# A nanobody against Excinuclease ABC subunit C, mutation by mutation

The target was Excinuclease ABC subunit C from Cytophagales, possibly a single domain of it: MPYSVYILFSPSLKKFYKGHTSDIEKRMQYHNGGHEDFTRKGIPWTLCWHTTKATKGEAMKLEMKLKNLTNKRLIDLMLKYHEDLTTEGQEIISGLMTSWPA

The starting nanobody, numbered sequentially rather than by an antibody scheme: EVQLVESGGGLVQAGGSLGLSCSASGLTFSNSLMGWYRQAPGKQREFVARILGGGFSKYADTVKGRFTISRDNAKNTVYLQMNSLKPEDTAVYYCSSISFSSPEYWGQGTLVTVSS

The two are predicted to dock like this:
């Protein structure tokens, strides 16, 4: 069973959130429904980047790596693996790069 | 040292086409947001187009549908194909690059003159 590793962005908090899940669509609804304490204050969250791993263990390992990155390094990773960026993620990153800090 | 070198400018008749290119060195090109800006005499510099390493691009409304930005990450080069040119497109065109933690870098510019 494949697992998704994902990166979300909150425009209001200007923060990224990293996680893994077996069902990305339901996990997004869970976050944006206010059911997770860590992410409630940043609603709405936009899916920026996601990839799949064959096992939960591989997904957890990647998630831990993403959580240890600074925002700059996280953005560099998403740009390196740009095939895993959503259209919304590309728009967000482009906007961050052009408005940082004006 | 970052260097951006534009080429391809020149004189072209209204309705014509011109292709610009910008060679980049001294930066991690695939992670850089590359762009084109232009400045006509006596006017403020204005955004034309920009492109991410994966190809996501944006355009100023004034050039949408006429100009196409593209990039070749293997050649560290960004391009601007300009079609259906108008006299109002006459300007010095500048290549730019942004990484998240660096200031904007600029080329010296290439002049495009569109005659009626």
């Amino acid at each position: 069973m494949p697992y998704s590793v994902y990166i979300l962005f909150s425009p209001s908090l200007k923060k990224f959130y990293k996680g893994h899940t077996s069902d990305i669509e339901k996990r997004m609804q869970y976050h944006n429904g206010g059911h997770e304490d860590f992410t409630r204050k940043g609603i709405p969250w936009t899916l920026c980047w996601h990839t799949t791993k064959a096992t939960k263990g591989e997904a957890m390992k990647l998630e831990m790596k993403l959580k240890n990155l600074t925002n700059k390094r996280l953005i560099d990773l998403m740009l390196k693996y740009h095939e895993d960026l959503t259209t919304e993620g590309q728009e967000i990153i482009s906007g961050l790069m052009t408005s940082w800090p004006a | 040292e970052v260097q951006l070198v534009e080429s391809g400018g020149g004189l072209v008749q209204a309705g014509g086409s011109l292709g610009l290119s910008c060679s980049a060195s001294g930066l991690t090109f695939s992670n850089s947001l590359m762009g084109w800006y232009r400045q006509a005499p006596g006017k403020q510099r204005e955004f034309v187009a920009r492109i991410l390493g994966g190809g996501f691009s944006k355009y100023a409304d004034t050039v949408k549908g006429r100009f196409t930005i593209s990039r070749d990450n293997a050649k560290n080069t960004v391009y601007l194909q300009m079609n259906s040119l108008k006299p109002e497109d006459t300007a010095v065109y500048y290549c730019s690059s942004i990484s998240f933690s660096s200031p904007e870098y600029w080329g010296q510019g290439t002049l495009v003159t569109v005659s009626s």

All structures and binding changes below came from computational predictions for each variant, and none was measured.

## 1. L33I and L52H

In the starting binder, the first parent, L33 in CDR1 rested against target M97, and L52 in CDR2 against target Q90 and S94. The mutations L33I and L52H were made together, and the predicted outcome for binding was a decline.

The candidate could not be placed reliably on the target, so no contacts explained the loss. Either the altered branching at 33 or the polar ring at 52 may have disturbed the fit.

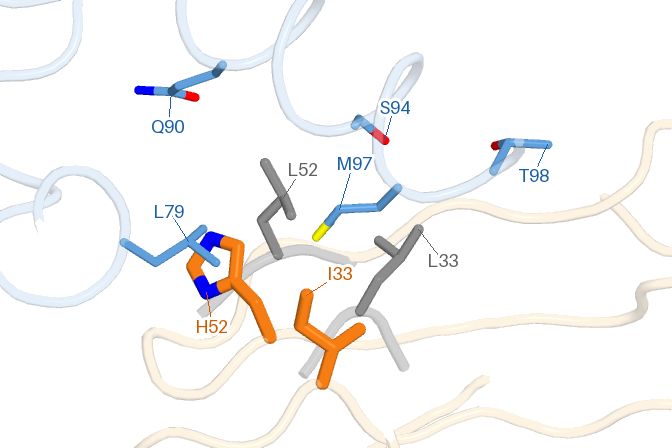
Binder mutations L52H and L33I, with old side chains in gray, new ones in orange, and target L79, Q90, S94, M97 and T98 in blue. Here and below, any dashes link polar atoms that lie close in one sampled model; the text counts only contacts that most of the models share.

## 2. G53L, F56H and I98A

In the binder's CDR2, G53 grazed target H82, while F56 lay against target Q90, E91 and S94 and made a backbone hydrogen bond to Q90. In CDR3, I98 touched target M97. After G53L, F56H and I98A, the binder showed a predicted loss in affinity relative to the parent.

No dependable complex emerged. Shrinking two hydrophobic contact residues plausibly cost packing, though the three effects could not be separated.

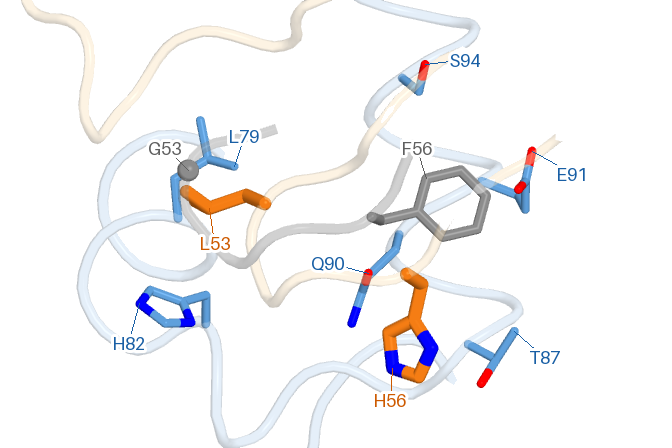
Binder mutations F56H and G53L, with target L79, H82, Q90, E91 and S94.

## 3. L52F, G54S and F100M

Binder L52 contacted target Q90 and S94, G54 brushed target H82 and Q90, and F100 in CDR3 sat among target K72, I75, M97 and W100. Following L52F, G54S and F100M, the target was predicted to be bound worse than by the parent.

The binding geometry was uncertain. Crowding by the larger ring at 52 was one possible cause, but no mutation could be singled out.

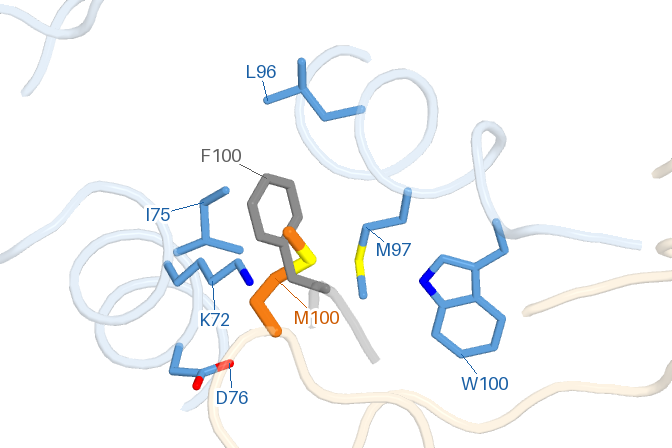
Binder mutation F100M, with target K72, I75, M97 and W100.

## 4. L33T, L52E and I98L

Binder L33 and I98 both leaned on target M97, and L52 on target Q90 and S94. Together, L33T, L52E and I98L likely disfavored complex formation, according to the prediction.

Again there was no trustworthy pose to read. Trading two leucines for polar side chains, one of them charged, may have made this surface costlier to bury.

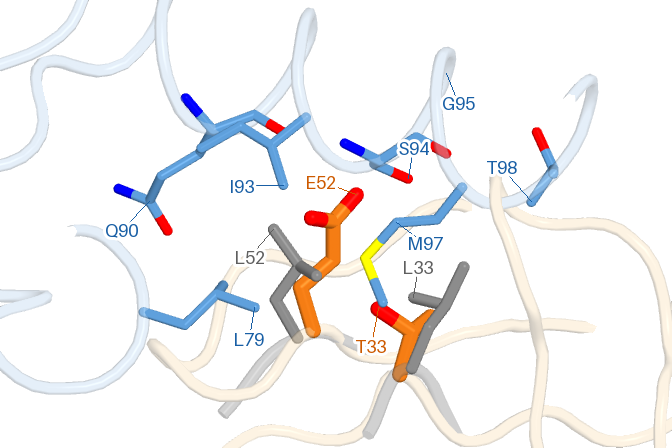
Binder mutations L52E and L33T overlaid on the parent's pose, with target L79, Q90, S94 and M97.

## 5. N31L

Binder N31 in CDR1 made only glancing contact with target D76, L79, K80 and M97. As far as predicted binding went, N31L was beneficial, and this candidate became the parent.

The new leucine settled against target L79 and K80. Asparagine must give up favorable contacts with water when buried, so leucine was probably a better partner for the target's leucine and the hydrocarbon stem of its lysine.

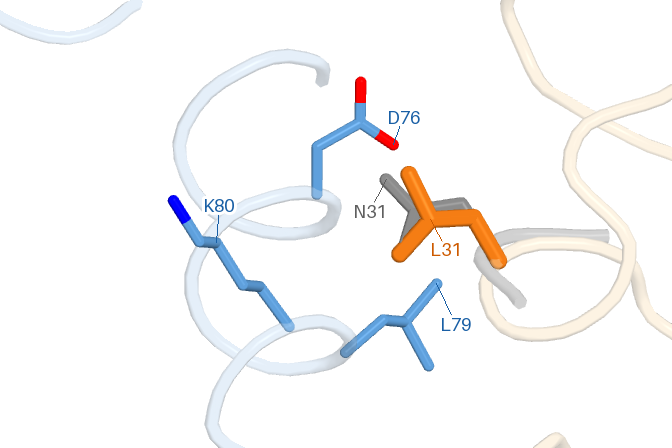
Binder mutation N31L, with target D76, L79 and K80.

## 6. G53V

In this parent, binder G53 in CDR2 had no consistent contact with the target. It was mutated to valine, and the computed outcome was an improvement in binding. G53V was carried forward.

V53 packed against target L79 and H82, apparently covering surface that glycine had left bare. Its neighbors adjusted too: binder L31 gained target D76, L52 gained target L79 and lost S94, and F56 recovered its backbone hydrogen bond to target Q90. Farther away, binder I98 lost contact with target T98. Three aliphatic binder side chains now converged on target L79, suggesting a small hydrophobic cluster.

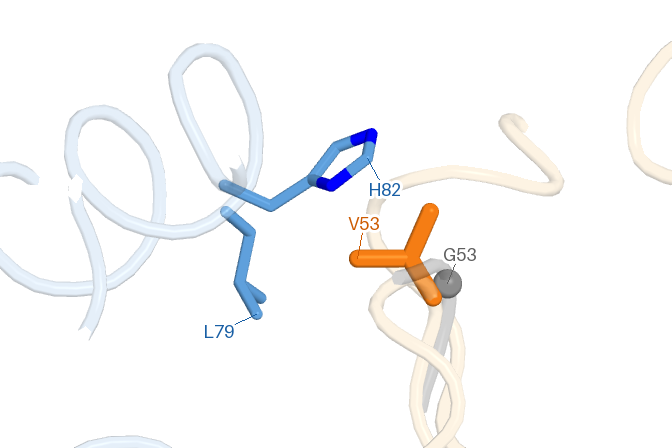
Binder mutation G53V, with target L79 and H82.

## 7. S57T

Binder S57 in CDR2 made no lasting contact with the target. After S57T, the binder's predicted affinity was about level with that of the parent, which was retained.

Threonine did not engage the target either, so its extra methyl group presumably had nothing to act on.

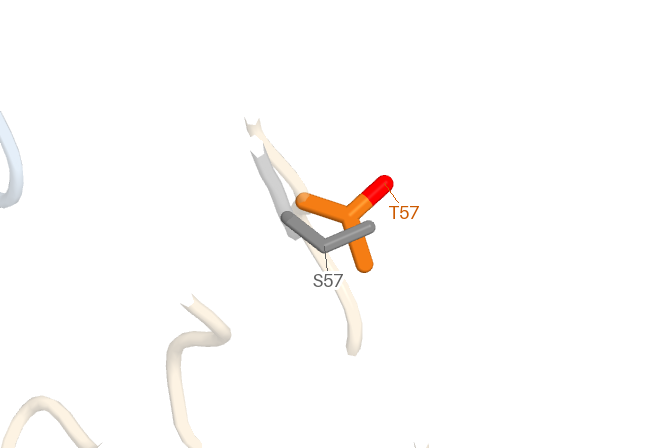
Binder mutation S57T, with no target residue near enough to be drawn.

## 8. L52Y

Binder L52 now nestled against target L79, Q90 and I93. Following L52Y, the target was predicted to be bound far worse than by the parent.

No reliable pose was found, but this time the loss belonged to one mutation. Tyrosine is longer, more rigid and more polar than leucine, and probably could not fit the same space against the target's helices.

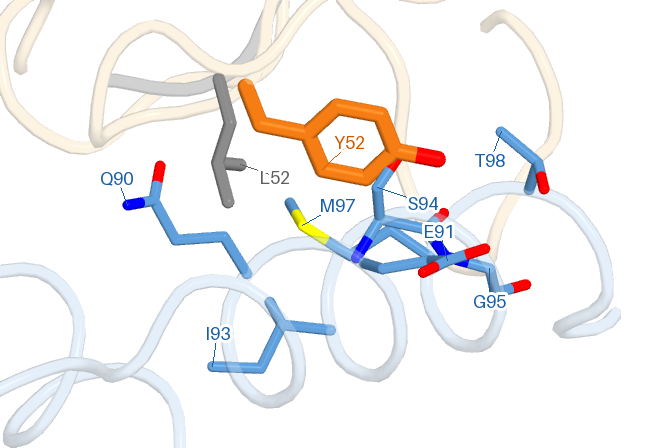
Binder mutation L52Y overlaid on the parent's pose, with target Q90, I93, S94 and M97.

## 9. R50S and F100W

Binder R50 in CDR2 lay against target T98, and F100 against target K72, I75, M97 and W100. In the prediction, R50S with F100W likely disfavored complex formation.

S50 only skimmed target S94. The binder's new tryptophan kept target K72, I75 and W100 but touched L96 in place of M97. Either the lost reach of arginine or the altered ring packing could have been responsible.

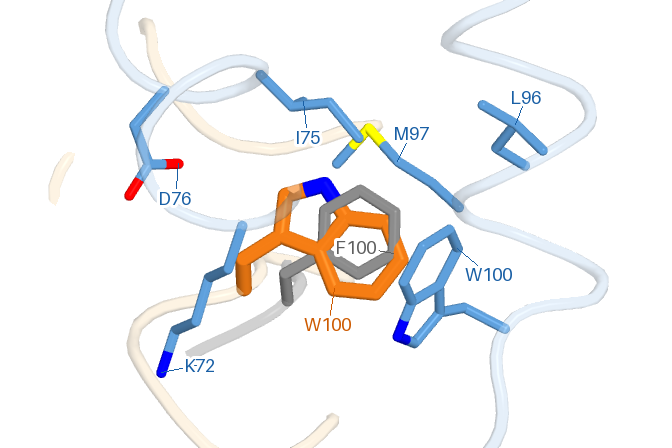
Binder mutation F100W, with target K72, I75, L96, M97 and W100.

## 10. G55N

Binder G55 in CDR2 lightly touched target Q90. For predicted binding to the target, G55N was detrimental.

The asparagine found no stable partner. Next door, binder F56 lost its backbone hydrogen bond to target Q90 and its contact with S94, although binder I98 regained target T98. Asparagine may have nudged the loop out of position, harming the interface through a neighbor.

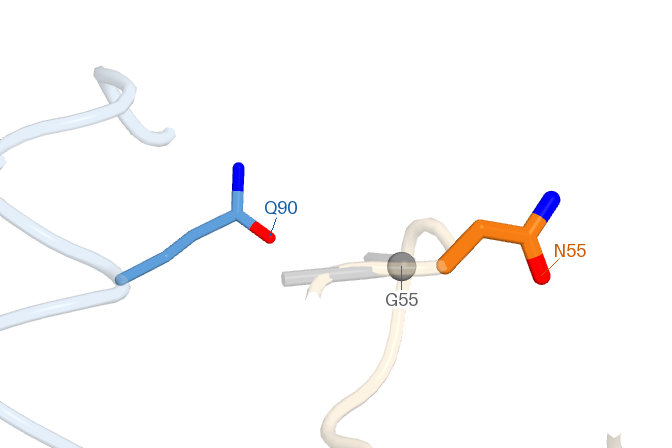
Binder mutation G55N, with target Q90.

## 11. L52T and F100A

Binder L52 touched target L79, Q90 and I93, while F100 touched target K72, I75, M97 and W100. Both were made smaller, by L52T and F100A, and the predicted result was a decline in binding.

T52 hydrogen-bonded to target Q90 but gave up leucine's packing, and A100 kept only target K72 and I75. Binder S101 gained a hydrogen bond to target D76, while F56 lost target S94. The new hydrogen bonds apparently did not repay the lost nonpolar contact.

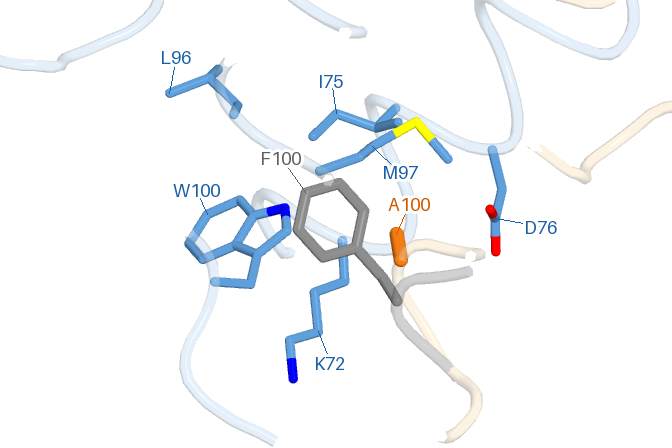
Binder mutation F100A, with target K72, I75, D76, M97 and W100.

## 12. R50L, L52I and G54D

In the binder's CDR2, R50 contacted target T98, L52 contacted target L79, Q90 and I93, and G54 just reached target H82 and Q90. After R50L, L52I and G54D, the binder showed a large predicted loss in affinity relative to the parent.

The complex was too uncertain to reveal why. Isoleucine branches closer to the backbone than leucine, so even that conservative swap could have mattered, as could either change in charge.

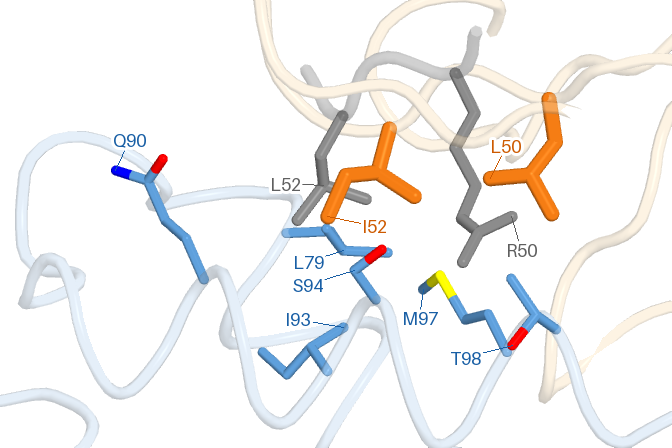
Binder mutations L52I and R50L overlaid on the parent's pose, with target L79, Q90, I93 and T98.

## 13. G55Q

Binder G55 sat at the fringe of target Q90. Following G55Q, the target was expected to be bound about as well as by the parent, which stayed in place.

Glutamine likewise only grazed target Q90. Glycine therefore seemed dispensable here, and the earlier loss with asparagine probably reflected that particular side chain.

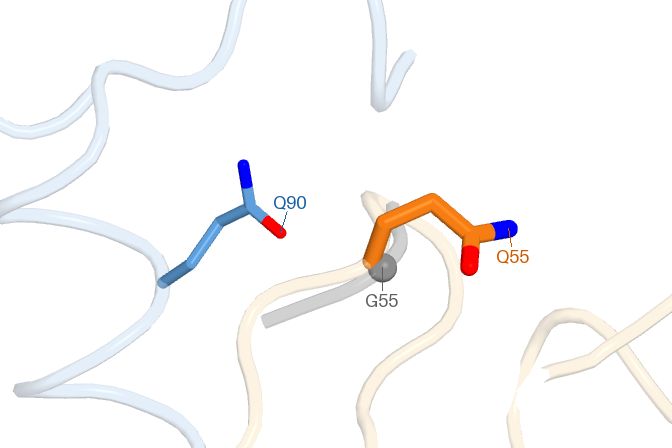
Binder mutation G55Q, with target Q90.

## 14. G54S and I98R

Binder G54 made marginal contact with target H82 and Q90, and I98 rested on target M97. G54S with I98R likely favored complex formation, by the prediction, and both passed into the new parent.

S54 packed against target H82 and hydrogen-bonded to Q90. R98 lay along target T98 and hydrogen-bonded to the backbone of M97 and T98, near a helix end, where exposed carbonyls often suit arginine. Binder F100 also gained target N71. These gains seemed to outweigh the loss of three binder contacts: L33 with target S94, L52 with target I93, and the F56 backbone bond to target Q90. Neither mutation was tried alone, so the credit could not be divided.

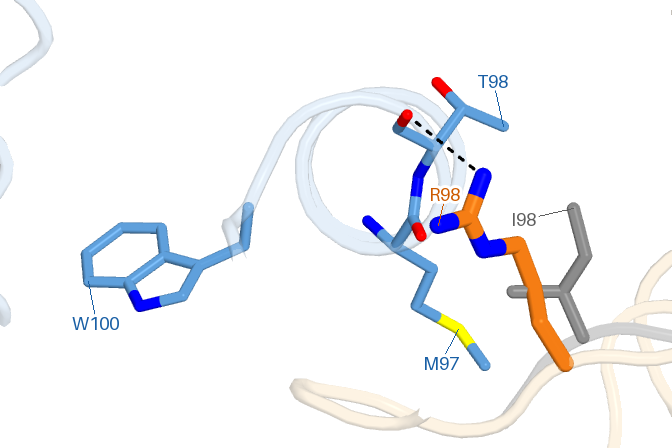
Binder mutation I98R, with target M97, T98 and W100.

## 15. S30I, R98L and F100V

Binder S30 in CDR1 brushed target L79, R98 held the backbone of target M97 and T98, and F100 spread across target N71, K72, I75, L96, M97 and W100. For predicted binding, the combination of S30I, R98L and F100V was beneficial, and it became the parent.

I30 only skimmed target L79 and K80. L98 kept the packing against target T98 without arginine's hydrogen bonds. V100 touched target K72, I75 and W100 and formed a backbone hydrogen bond to that tryptophan. The smaller valine may have let the CDR3 backbone approach more closely, although the contacts did not establish which mutation drove the gain.

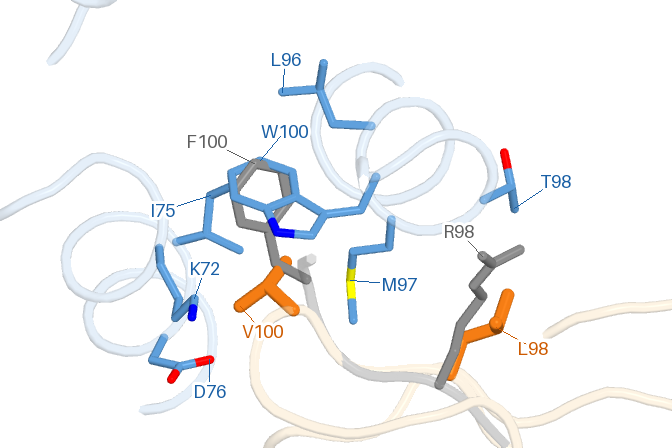
Binder mutations F100V and R98L, with target K72, I75, M97, T98 and W100.

## 16. L33V

Binder L33 in CDR1 still rested on target M97. It was shortened to valine, and the computed outcome was a steep decline in binding, so the parent was kept.

V33 still touched target M97, but binder L31 lost target L79. The shorter, beta-branched residue may have shifted CDR1, though this modest change in contacts did not fully explain so large a loss.

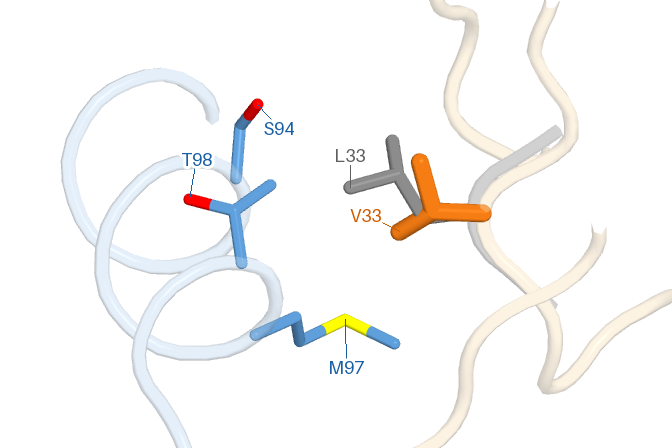
Binder mutation L33V, with target S94, M97 and T98.

## The final design and what this target wants

Candidate 15 was the best overall, with a confidently modelled interface and far better predicted binding than the start. It carried S30I, N31L, G53V, G54S, I98L and F100V.

Its sequence: EVQLVESGGGLVQAGGSLGLSCSASGLTFILSLMGWYRQAPGKQREFVARILVSGFSKYADTVKGRFTISRDNAKNTVYLQMNSLKPEDTAVYYCSSLSVSSPEYWGQGTLVTVSS

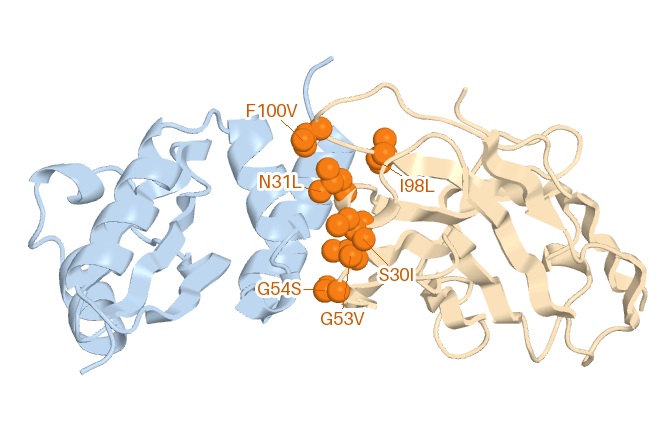
The whole final complex, with the target in pale blue, the binder in pale orange, and side chains that differ from the start as orange spheres.

The predictions favored aliphatic packing against this mostly helical site. Binder L31, L52 and V53 surrounded target L79, and the gains at 31 and 53 were each isolated by a single mutation. Beside them, the small polar S54 hydrogen-bonded to target Q90, and the aromatic F56 covered target Q90, E91 and S94. Binder L33 met target M97, while the long R50 and L98 met target T98. At binder position 100, a compact valine sufficed against target K72, I75 and W100. The preferences at 50, 54, 56, 98 and 100 were less certain, resting only on combined mutations.

The predictions argued most strongly against replacing binder L33 or L52. Every candidate that changed either fared worse, and L33V and L52Y each did so sharply on their own. They also disfavored asparagine at 55, and a candidate that traded broad packing for hydrogen bonds, while threonine at 57 and glutamine at 55 offered no advantage. Overall, they favored keeping those two leucines and adding modest hydrophobic side chains where the binder had scarcely reached target L79 and H82.